Designing a Minibinder for an Archaeal PRC-Barrel Protein

A loop tyrosine was the most distinctive residue of the site on the target, an archaeal PRC-barrel domain-containing protein. The structures and binding outcomes below were estimated by computation, and none was measured.

Target sequence: MNTDEERYEELFGKLVVNNYGRAIGLLEKLYIDRQTGMIKFLGVRLNNDAPEEIVSMFSVDDEGMLLVPKEYVLSMRDFVIIRTPRPEE

Starting design, an 88-residue helical minibinder: MTKEEQYKKEAKQNVGTSIIIYDKYGKKAMEQLLEVRREQLPPEEDIKTIKEVIKELKKKLKKSKDKKEIKIIKALIKINKKELKKLQ

Folding the sequences together gives this model.
């Protein structure tokens, strides 16, 4: 029995990469909506060299975890791939 | 910093990430990342990225003295060249 929550928990400690191949950090937490039980955010522990243009797109919690909305997840097979929008020119 | 310098800096980061992905998760995981990128980027941007990554991989290959790293870089060059052919 593998719920969405269990699938993501299996990836704790795994790399989070954007769709351009830039390493962001490691998956460490899930933030779940208490009313619906649905995952709202992934909590990502940032790398030291995480790109500022990507980091600035998301909120950060009190522990310094980057909050990536679940809707941004593109793939979660062996590691997490997230979508980042194109920057404006 | 010029756009060329920015692309080179980004390619170095991308190569570093690719080596980690291949080493930890294998060839199929790296191929999956390229597939996702192809679906998400305009072909022109993806082609530019792949070309710069191949250049940087070749550069790192010439400098590397670690046999395991050399194997991974050679595999990554093959994977990225195959992806480039798909886009052209």
């Amino acid at each position: 029995m593998n719920t969405d929550e269990e699938r993501y928990e299996e990836l704790f400690g795994k790399l989070v990469v954007n769709n351009y191949g830039r390493a962001i950090g490691l998956l460490e937490k899930l933030y779940i909506d208490r009313q619906t039980g649905m995952i709202k955010f992934l909590g990502v522990r940032l790398n030291n060299d995480a790109p500022e243009e990507i980091v600035s797109m998301f909120s950060v919690d009190d522990e310094g975890m980057l909050l990536v909305p679940k809707e941004y997840v593109l793939s979660m097979r062996d590691f997490v791939i997230i979508r980042t929008p194109r920057p404006e020119e | 910093m010029t756009k060329e310098e920015q692309y080179k800096k980004e390619a170095k980061q991308n190569v570093g990430t690719s080596i980690i992905i291949y080493d930890k998760y294998g060839k199929k995981a790296m191929e999956q990342l390229l597939e996702v990128r192809r679906e998400q980027l305009p072909p022109e941007e993806d082609i530019k990225t792949i070309k710069e990554v191949i250049k940087e991989l070749k550069k790192k290959l010439k400098k590397s003295k670690d046999k395991k790293e050399i194997k991974i870089i050679k595999a990554l060059i093959k994977i990225n060249k195959k992806e480039l052919k798909k886009l052209q």

The binder's second helix reached that tyrosine, Tyr20, and ran across target Leu74, Ile81 and Arg77, while its first helix lay along target Leu15, Val17 and Phe79. Each step altered the working design, meaning the best obtained so far.

Step 1. Binder Gln32 to Phe seemed to hurt predicted binding. In the second helix, the glutamine had rested against target Arg77, and the ring added contact with Ser75 and Ile81. A polar side chain may have suited this partly polar patch better, despite covering less of it.

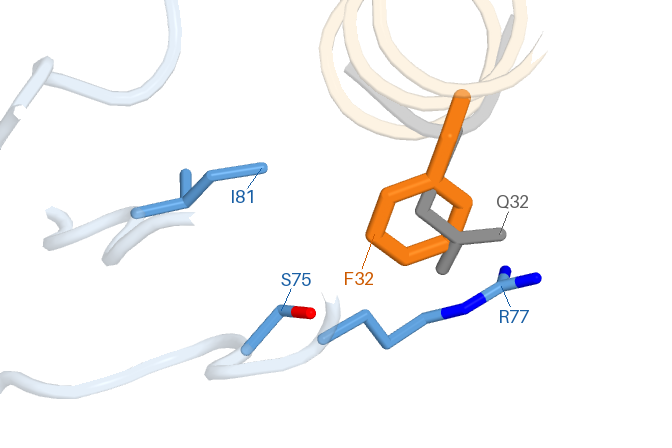
Gln32 to Phe by target Ser75, Arg77 and Ile81, with the old side chain gray, the new one orange and target residues blue. Each close-up shows one of several predicted models, with close polar atoms joined by dashes; the discussion ignores those that don't recur across predictions.

Step 2. Against the working design, the binder Glu45 to Gln variant lost on predicted affinity. Both side chains, in the third helix, only grazed target Arg86, and binder Gln6 gained contact with target Glu88. A negative charge was removed near an arginine, but the contacts offered no clear explanation.

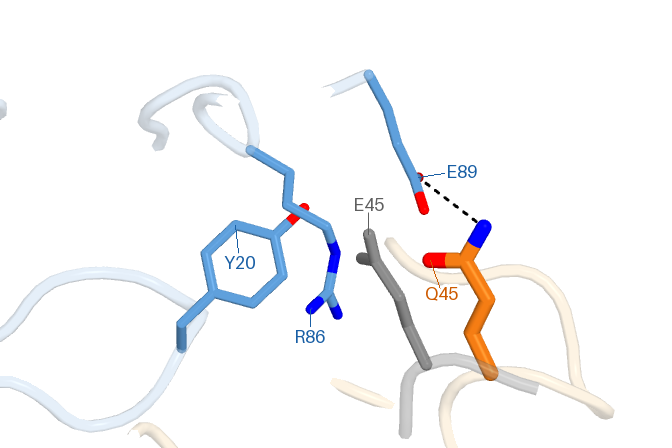
Glu45 to Gln near target Tyr20, Arg86 and Glu89.

Step 3. By the model's reckoning, Gln13 to Lys with Ile20 to Lys, both in the first helix, made a weaker binder. Gln13 had hydrogen-bonded to target Arg22, and Ile20 had brushed target Leu15. The variant could not be placed reliably. Positive charges beside an arginine and a leucine were plausible liabilities, but their effects were not separated.

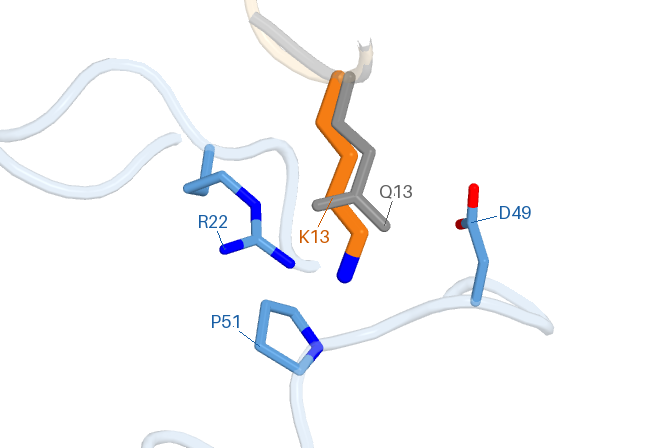
Gln13 to Lys, overlaid on the earlier pose, near target Arg22, Asp49 and Pro51.

Step 4. Binder Thr17 to Ile appeared to harm predicted binding. This first-helix threonine had fitted against target Val17, Gly21 and Ala23 and hydrogen-bonded to the Ala23 backbone. Isoleucine is larger and has no hydroxyl, which may explain why its binding mode was uncertain.

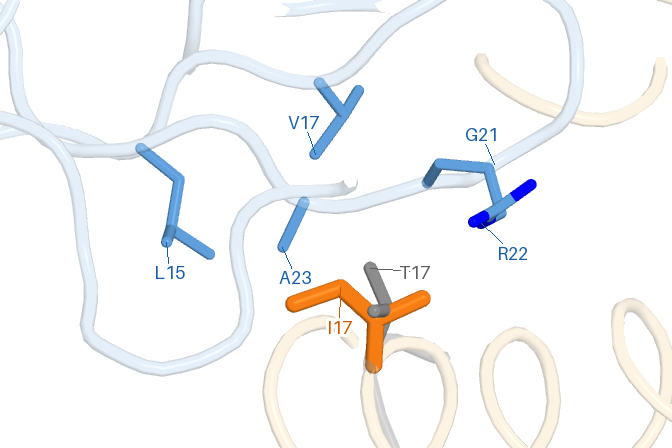
Thr17 to Ile by target Val17, Gly21 and Ala23.

Step 5. The binder Pro42 to Gly variant won on predicted affinity by a wide margin and became the working design. The loop proline had skimmed target Arg86, whereas glycine made no lasting contact. Elsewhere, binder Lys9 formed a salt bridge with target Glu53, and binder Gln6 met target Arg86, although binder Lys3 also approached that like charge. Binder Gln13 lost its hydrogen bond to target Arg22, and binder Leu33 drew back from target Ile81. A more flexible loop perhaps let the helices settle differently.

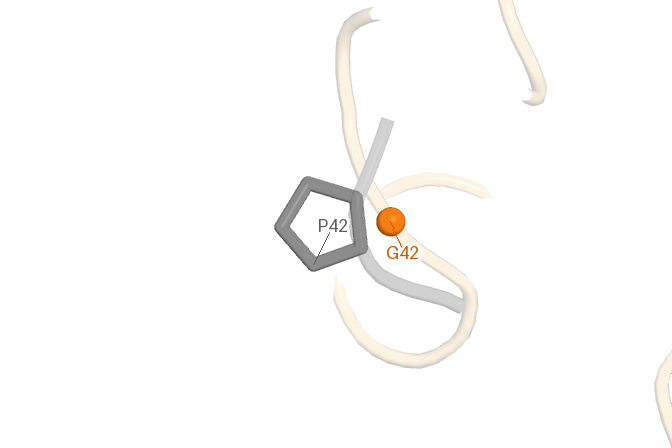
Pro42 to Gly, with the old binder overlaid on the new pose and no target residue close enough to draw.

Step 6. As modelled, Leu33 to Gln gave a weaker binder. The second-helix leucine had lain loosely among target Val17, Phe79 and Ile81. Glutamine hydrogen-bonded to the backbone of target Asn18, and binder Gln13 regained its bond to target Arg22, but binder Gln6 and Gln32 lost packing. The new bonds apparently did not compensate for placing an amide in nonpolar surroundings.

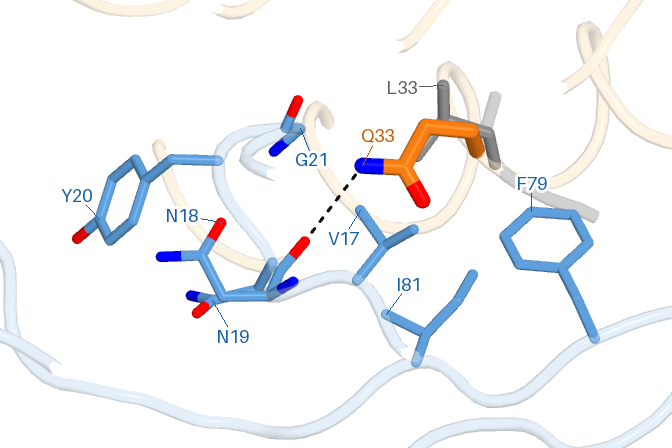
Leu33 to Gln among target Val17, Asn18, Phe79 and Ile81.

Step 7. Binder Tyr25 to Trp seemed to hurt predicted binding severely. This first-helix tyrosine had nestled against target Lys14, Leu15 and Phe79 and hydrogen-bonded to the Leu15 backbone. No dependable complex emerged with tryptophan, whose larger ring probably could not reproduce that combination of fit and bonding.

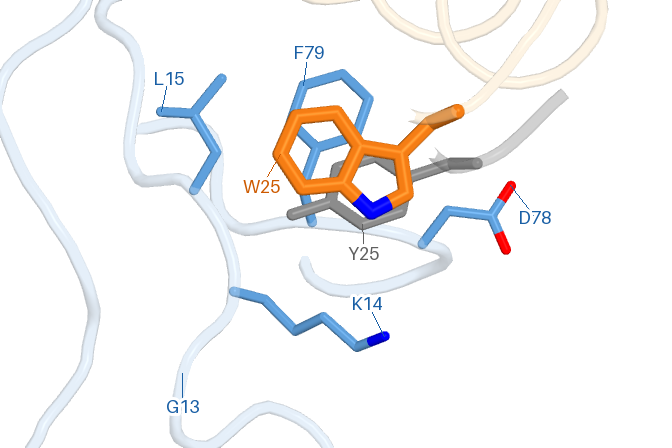
Tyr25 to Trp by target Lys14, Leu15 and Phe79.

Step 8. The variant combining binder Thr17 to Gln and Glu45 to Asp lost heavily on predicted affinity. In the working design, Thr17 bonded to the backbone of target Gly21 and Ala23, and Glu45 formed a salt bridge with target Arg86. The variant's placement was uncertain. The result echoed step 4 in suggesting little room at position 17, although the shorter acid could also have contributed.

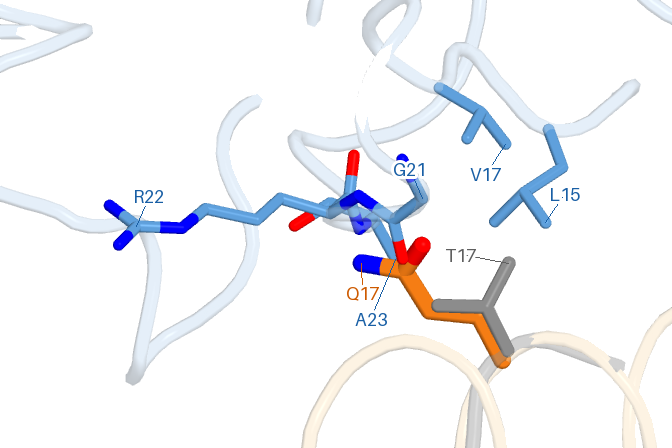
Thr17 to Gln, overlaid on the earlier pose, by target Val17, Gly21 and Ala23.

Step 9. By the model's estimate, Arg37 to Gln produced a stronger binder, and it was carried forward. The second-helix arginine had made no stable target contact, while glutamine lightly touched target Asn19 and Tyr20. Binder Leu33 returned to target Ile81, though the salt bridge from binder Lys9 disappeared. A shorter, neutral side chain may have let the helix sit closer.

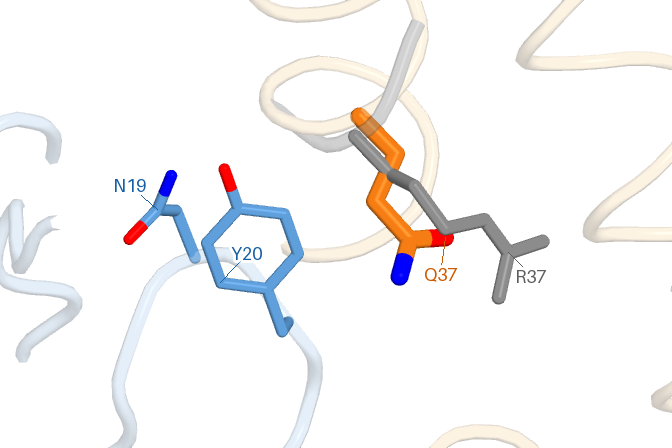
Arg37 to Gln beside target Asn19 and Tyr20.

Step 10. Binder Asn14 to Gln together with Glu45 to Val seemed to help predicted binding, and both entered the working design. In the first helix, Asn14 had only skirted target Tyr20 and Gly21, but the longer glutamine lay against Gly21. Valine gave up the salt bridge to target Arg86, and binder Gln37 gained a hydrogen bond to the backbone of target Asn19. This step alone could not apportion the credit.

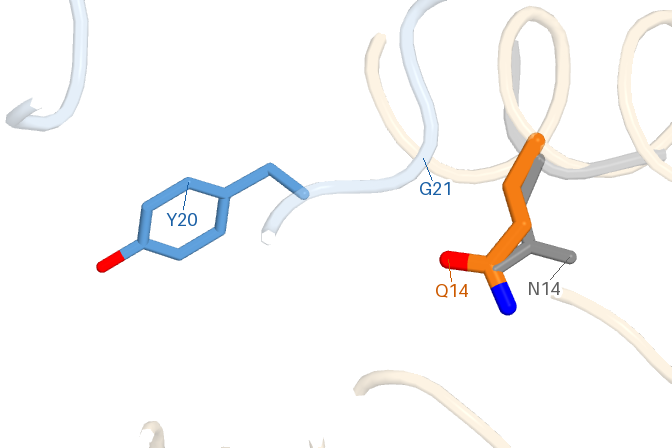
Asn14 to Gln beside target Tyr20 and Gly21.

Step 11. The reversal of binder Val45 to Glu tied with the working design on predicted affinity, so valine stayed. Glutamate restored the salt bridge to target Arg86 without evident benefit, which pointed to Gln14 as the likely source of the previous gain.

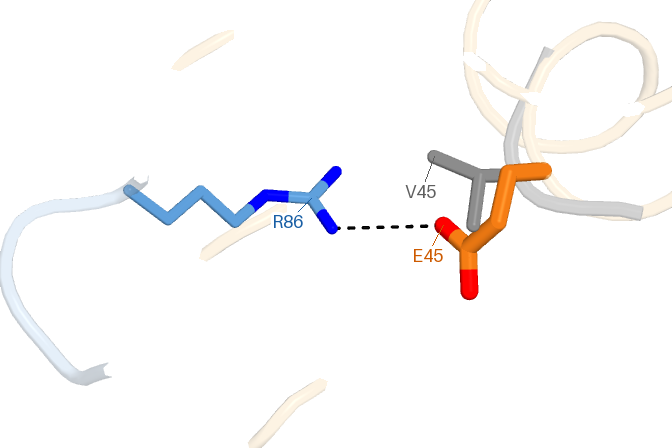
Val45 to Glu beside target Arg86.

Step 12. In the calculations, Gln6 to Met gave about as good a binder as the working design and was not adopted. Early in the first helix, the glutamine had brushed target Arg86, Pro87 and Glu88. Methionine leaned on Arg86, but closer contact with this loop apparently added little.

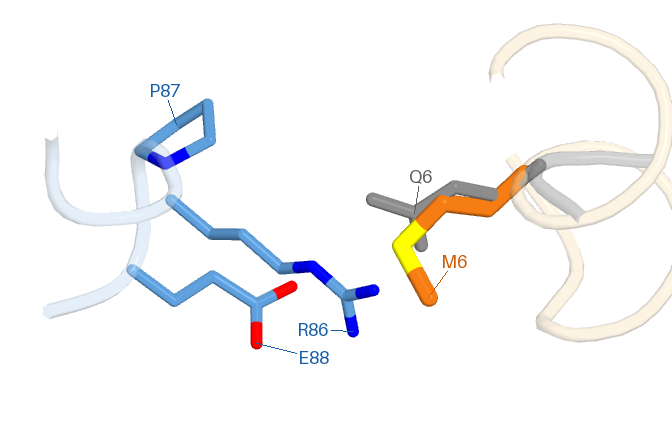
Gln6 to Met near target Arg86, Pro87 and Glu88.

Step 13. Binder Tyr25 to Asp with Gln37 to Val appeared very damaging to predicted binding, and the resulting complex was unreliable. Aspartate removed the ring that had lain against target Leu15 and Phe79, and valine lacked the amide that had bonded to the backbone of target Asn19. Either loss could have mattered, although step 7 had already shown position 25 to be sensitive.

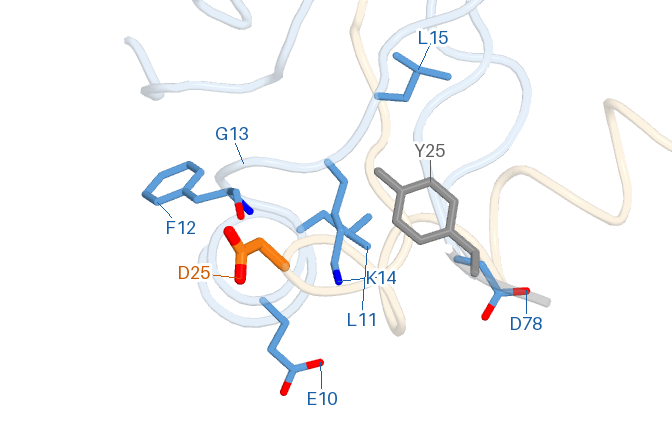
Tyr25 to Asp, overlaid on the earlier pose, near target Lys14, Leu15 and Asp78.

Step 14. The variant carrying binder Tyr7 to Ser and Tyr25 to Phe fell far behind on predicted affinity. In the first helix, serine scarcely reached target Arg86, on which Tyr7 had rested. Phenylalanine still met target Lys14 and Phe79 but lost both the packing and the backbone hydrogen bond at Leu15. The missing hydroxyl was a likely factor, though the replacement at position 7 prevented a firm assignment.

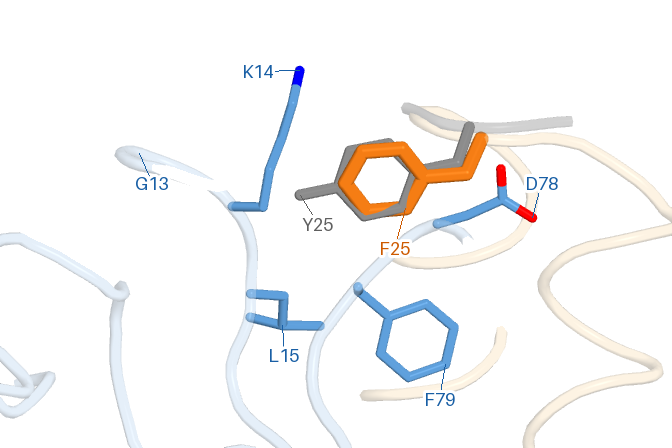
Tyr25 to Phe by target Lys14, Leu15 and Phe79.

Step 15. By the model's reckoning, Glu10 to Gln left the binder about as strong, and glutamate was retained. Both side chains, in the first helix, lay against target Tyr20, but only glutamate formed a salt bridge with target Arg86. As in step 11, pairing with that arginine seemed dispensable.

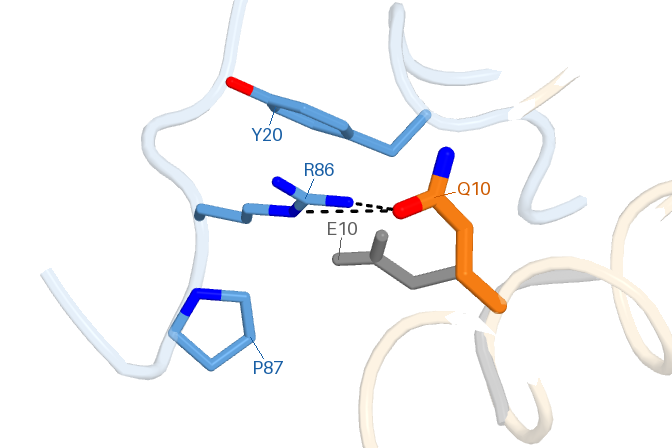
Glu10 to Gln by target Tyr20 and Arg86.

Step 16. Binder Gln40 to Phe seemed not to matter for predicted binding and was not kept. In the second helix, either residue covered target Leu74. Binder Gln6 gained contact with target Arg86 while binder Ala29 lost contact with target Phe79, and the larger nonpolar surface brought no net advantage.

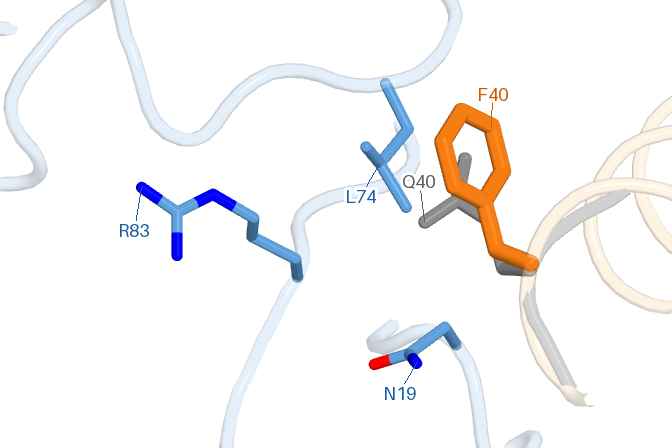
Gln40 to Phe near target Asn19, Leu74 and Arg83.

Step 17. The binder Thr49 to Tyr variant lost badly on predicted affinity. The third-helix threonine had made no consistent target contact, and tyrosine only grazed target Tyr20. Elsewhere, binder Glu10 lost its salt bridge to target Arg86, binder Gln14 left target Gly21, and binder Gln32 lost a hydrogen bond to target Ser75. Such scattered losses suggested that the bulky ring had shifted the helices.

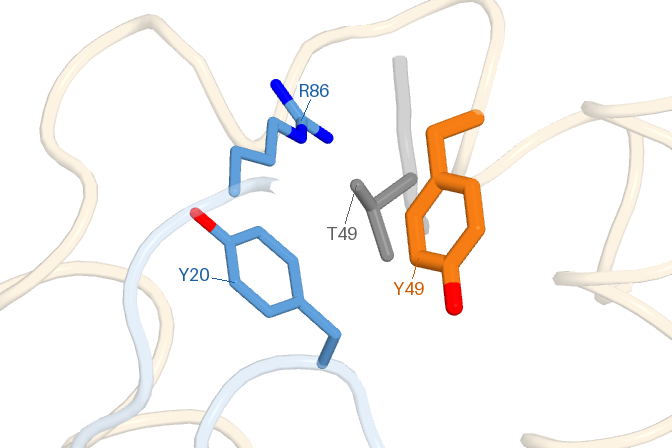
Thr49 to Tyr near target Tyr20 and Arg86.

Step 18. As computed, Gln40 to Asn gave a binder on a par with the working design, which was left unchanged. The shorter amide still reached target Leu74, and binder Gln6 again settled against target Arg86. Position 40 thus seemed tolerant of both size and polarity.

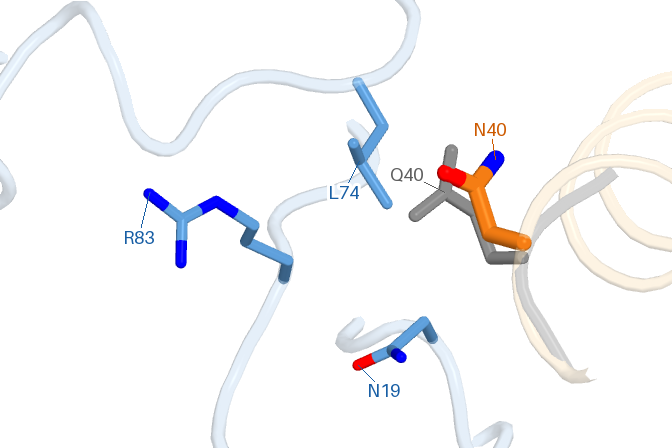
Gln40 to Asn near target Asn19, Leu74 and Arg83.

Step 19. Binder Gln6 to Ser with Glu35 to Asp appeared to make little difference to predicted binding, and neither was adopted. Serine kept only a light touch on target Glu88, while binder Tyr7 gained a hydrogen bond to target Arg86. In the second helix, aspartate preserved the salt bridge that Glu35 had made with target Arg77.

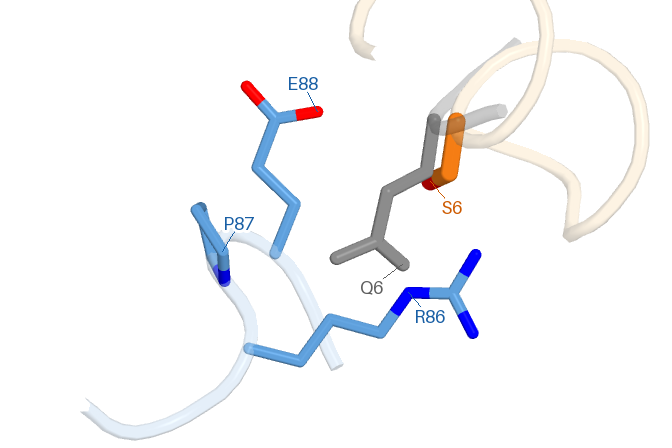
Gln6 to Ser near target Arg86, Pro87 and Glu88.

The best design overall was that of step 10, which carried Asn14 to Gln, Arg37 to Gln, Pro42 to Gly and Glu45 to Val. Its interface was modelled with confidence, and its predicted binding was far better than that of the starting design.

Final design: MTKEEQYKKEAKQQVGTSIIIYDKYGKKAMEQLLEVQREQLGPEVDIKTIKEVIKELKKKLKKSKDKKEIKIIKALIKINKKELKKLQ

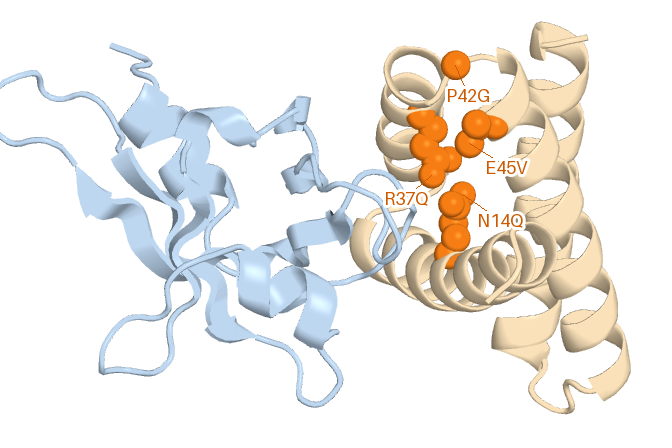
The final complex, with the target pale blue, the binder pale orange and side chains that differ from the start as orange spheres.

For this target, the predictions favored side chains that both fitted closely and hydrogen-bonded to its backbone: binder Tyr25 at target Leu15, the small Thr17 at target Gly21 and Ala23, and Gln37 at target Asn19. Binder Ile21, Ala29, Leu33 and Val36 supplied nonpolar cover for target Phe79, Ile81 and Leu74, and binder Leu41 for target Tyr20. Glutamine was preferred at binder position 32, beside target Ser75 and Arg77, and probably at 14, against target Gly21. Glycine was strongly favored over proline in the binder's loop at 42.

Binder positions 6 and 40 were permissive, and individual salt bridges to target Arg86 added little in the later designs. The predictions argued against replacing binder Tyr25 or enlarging Thr17, against rings at 32 or 49, against glutamine at 33 or 45, and against paired lysines at 13 and 20.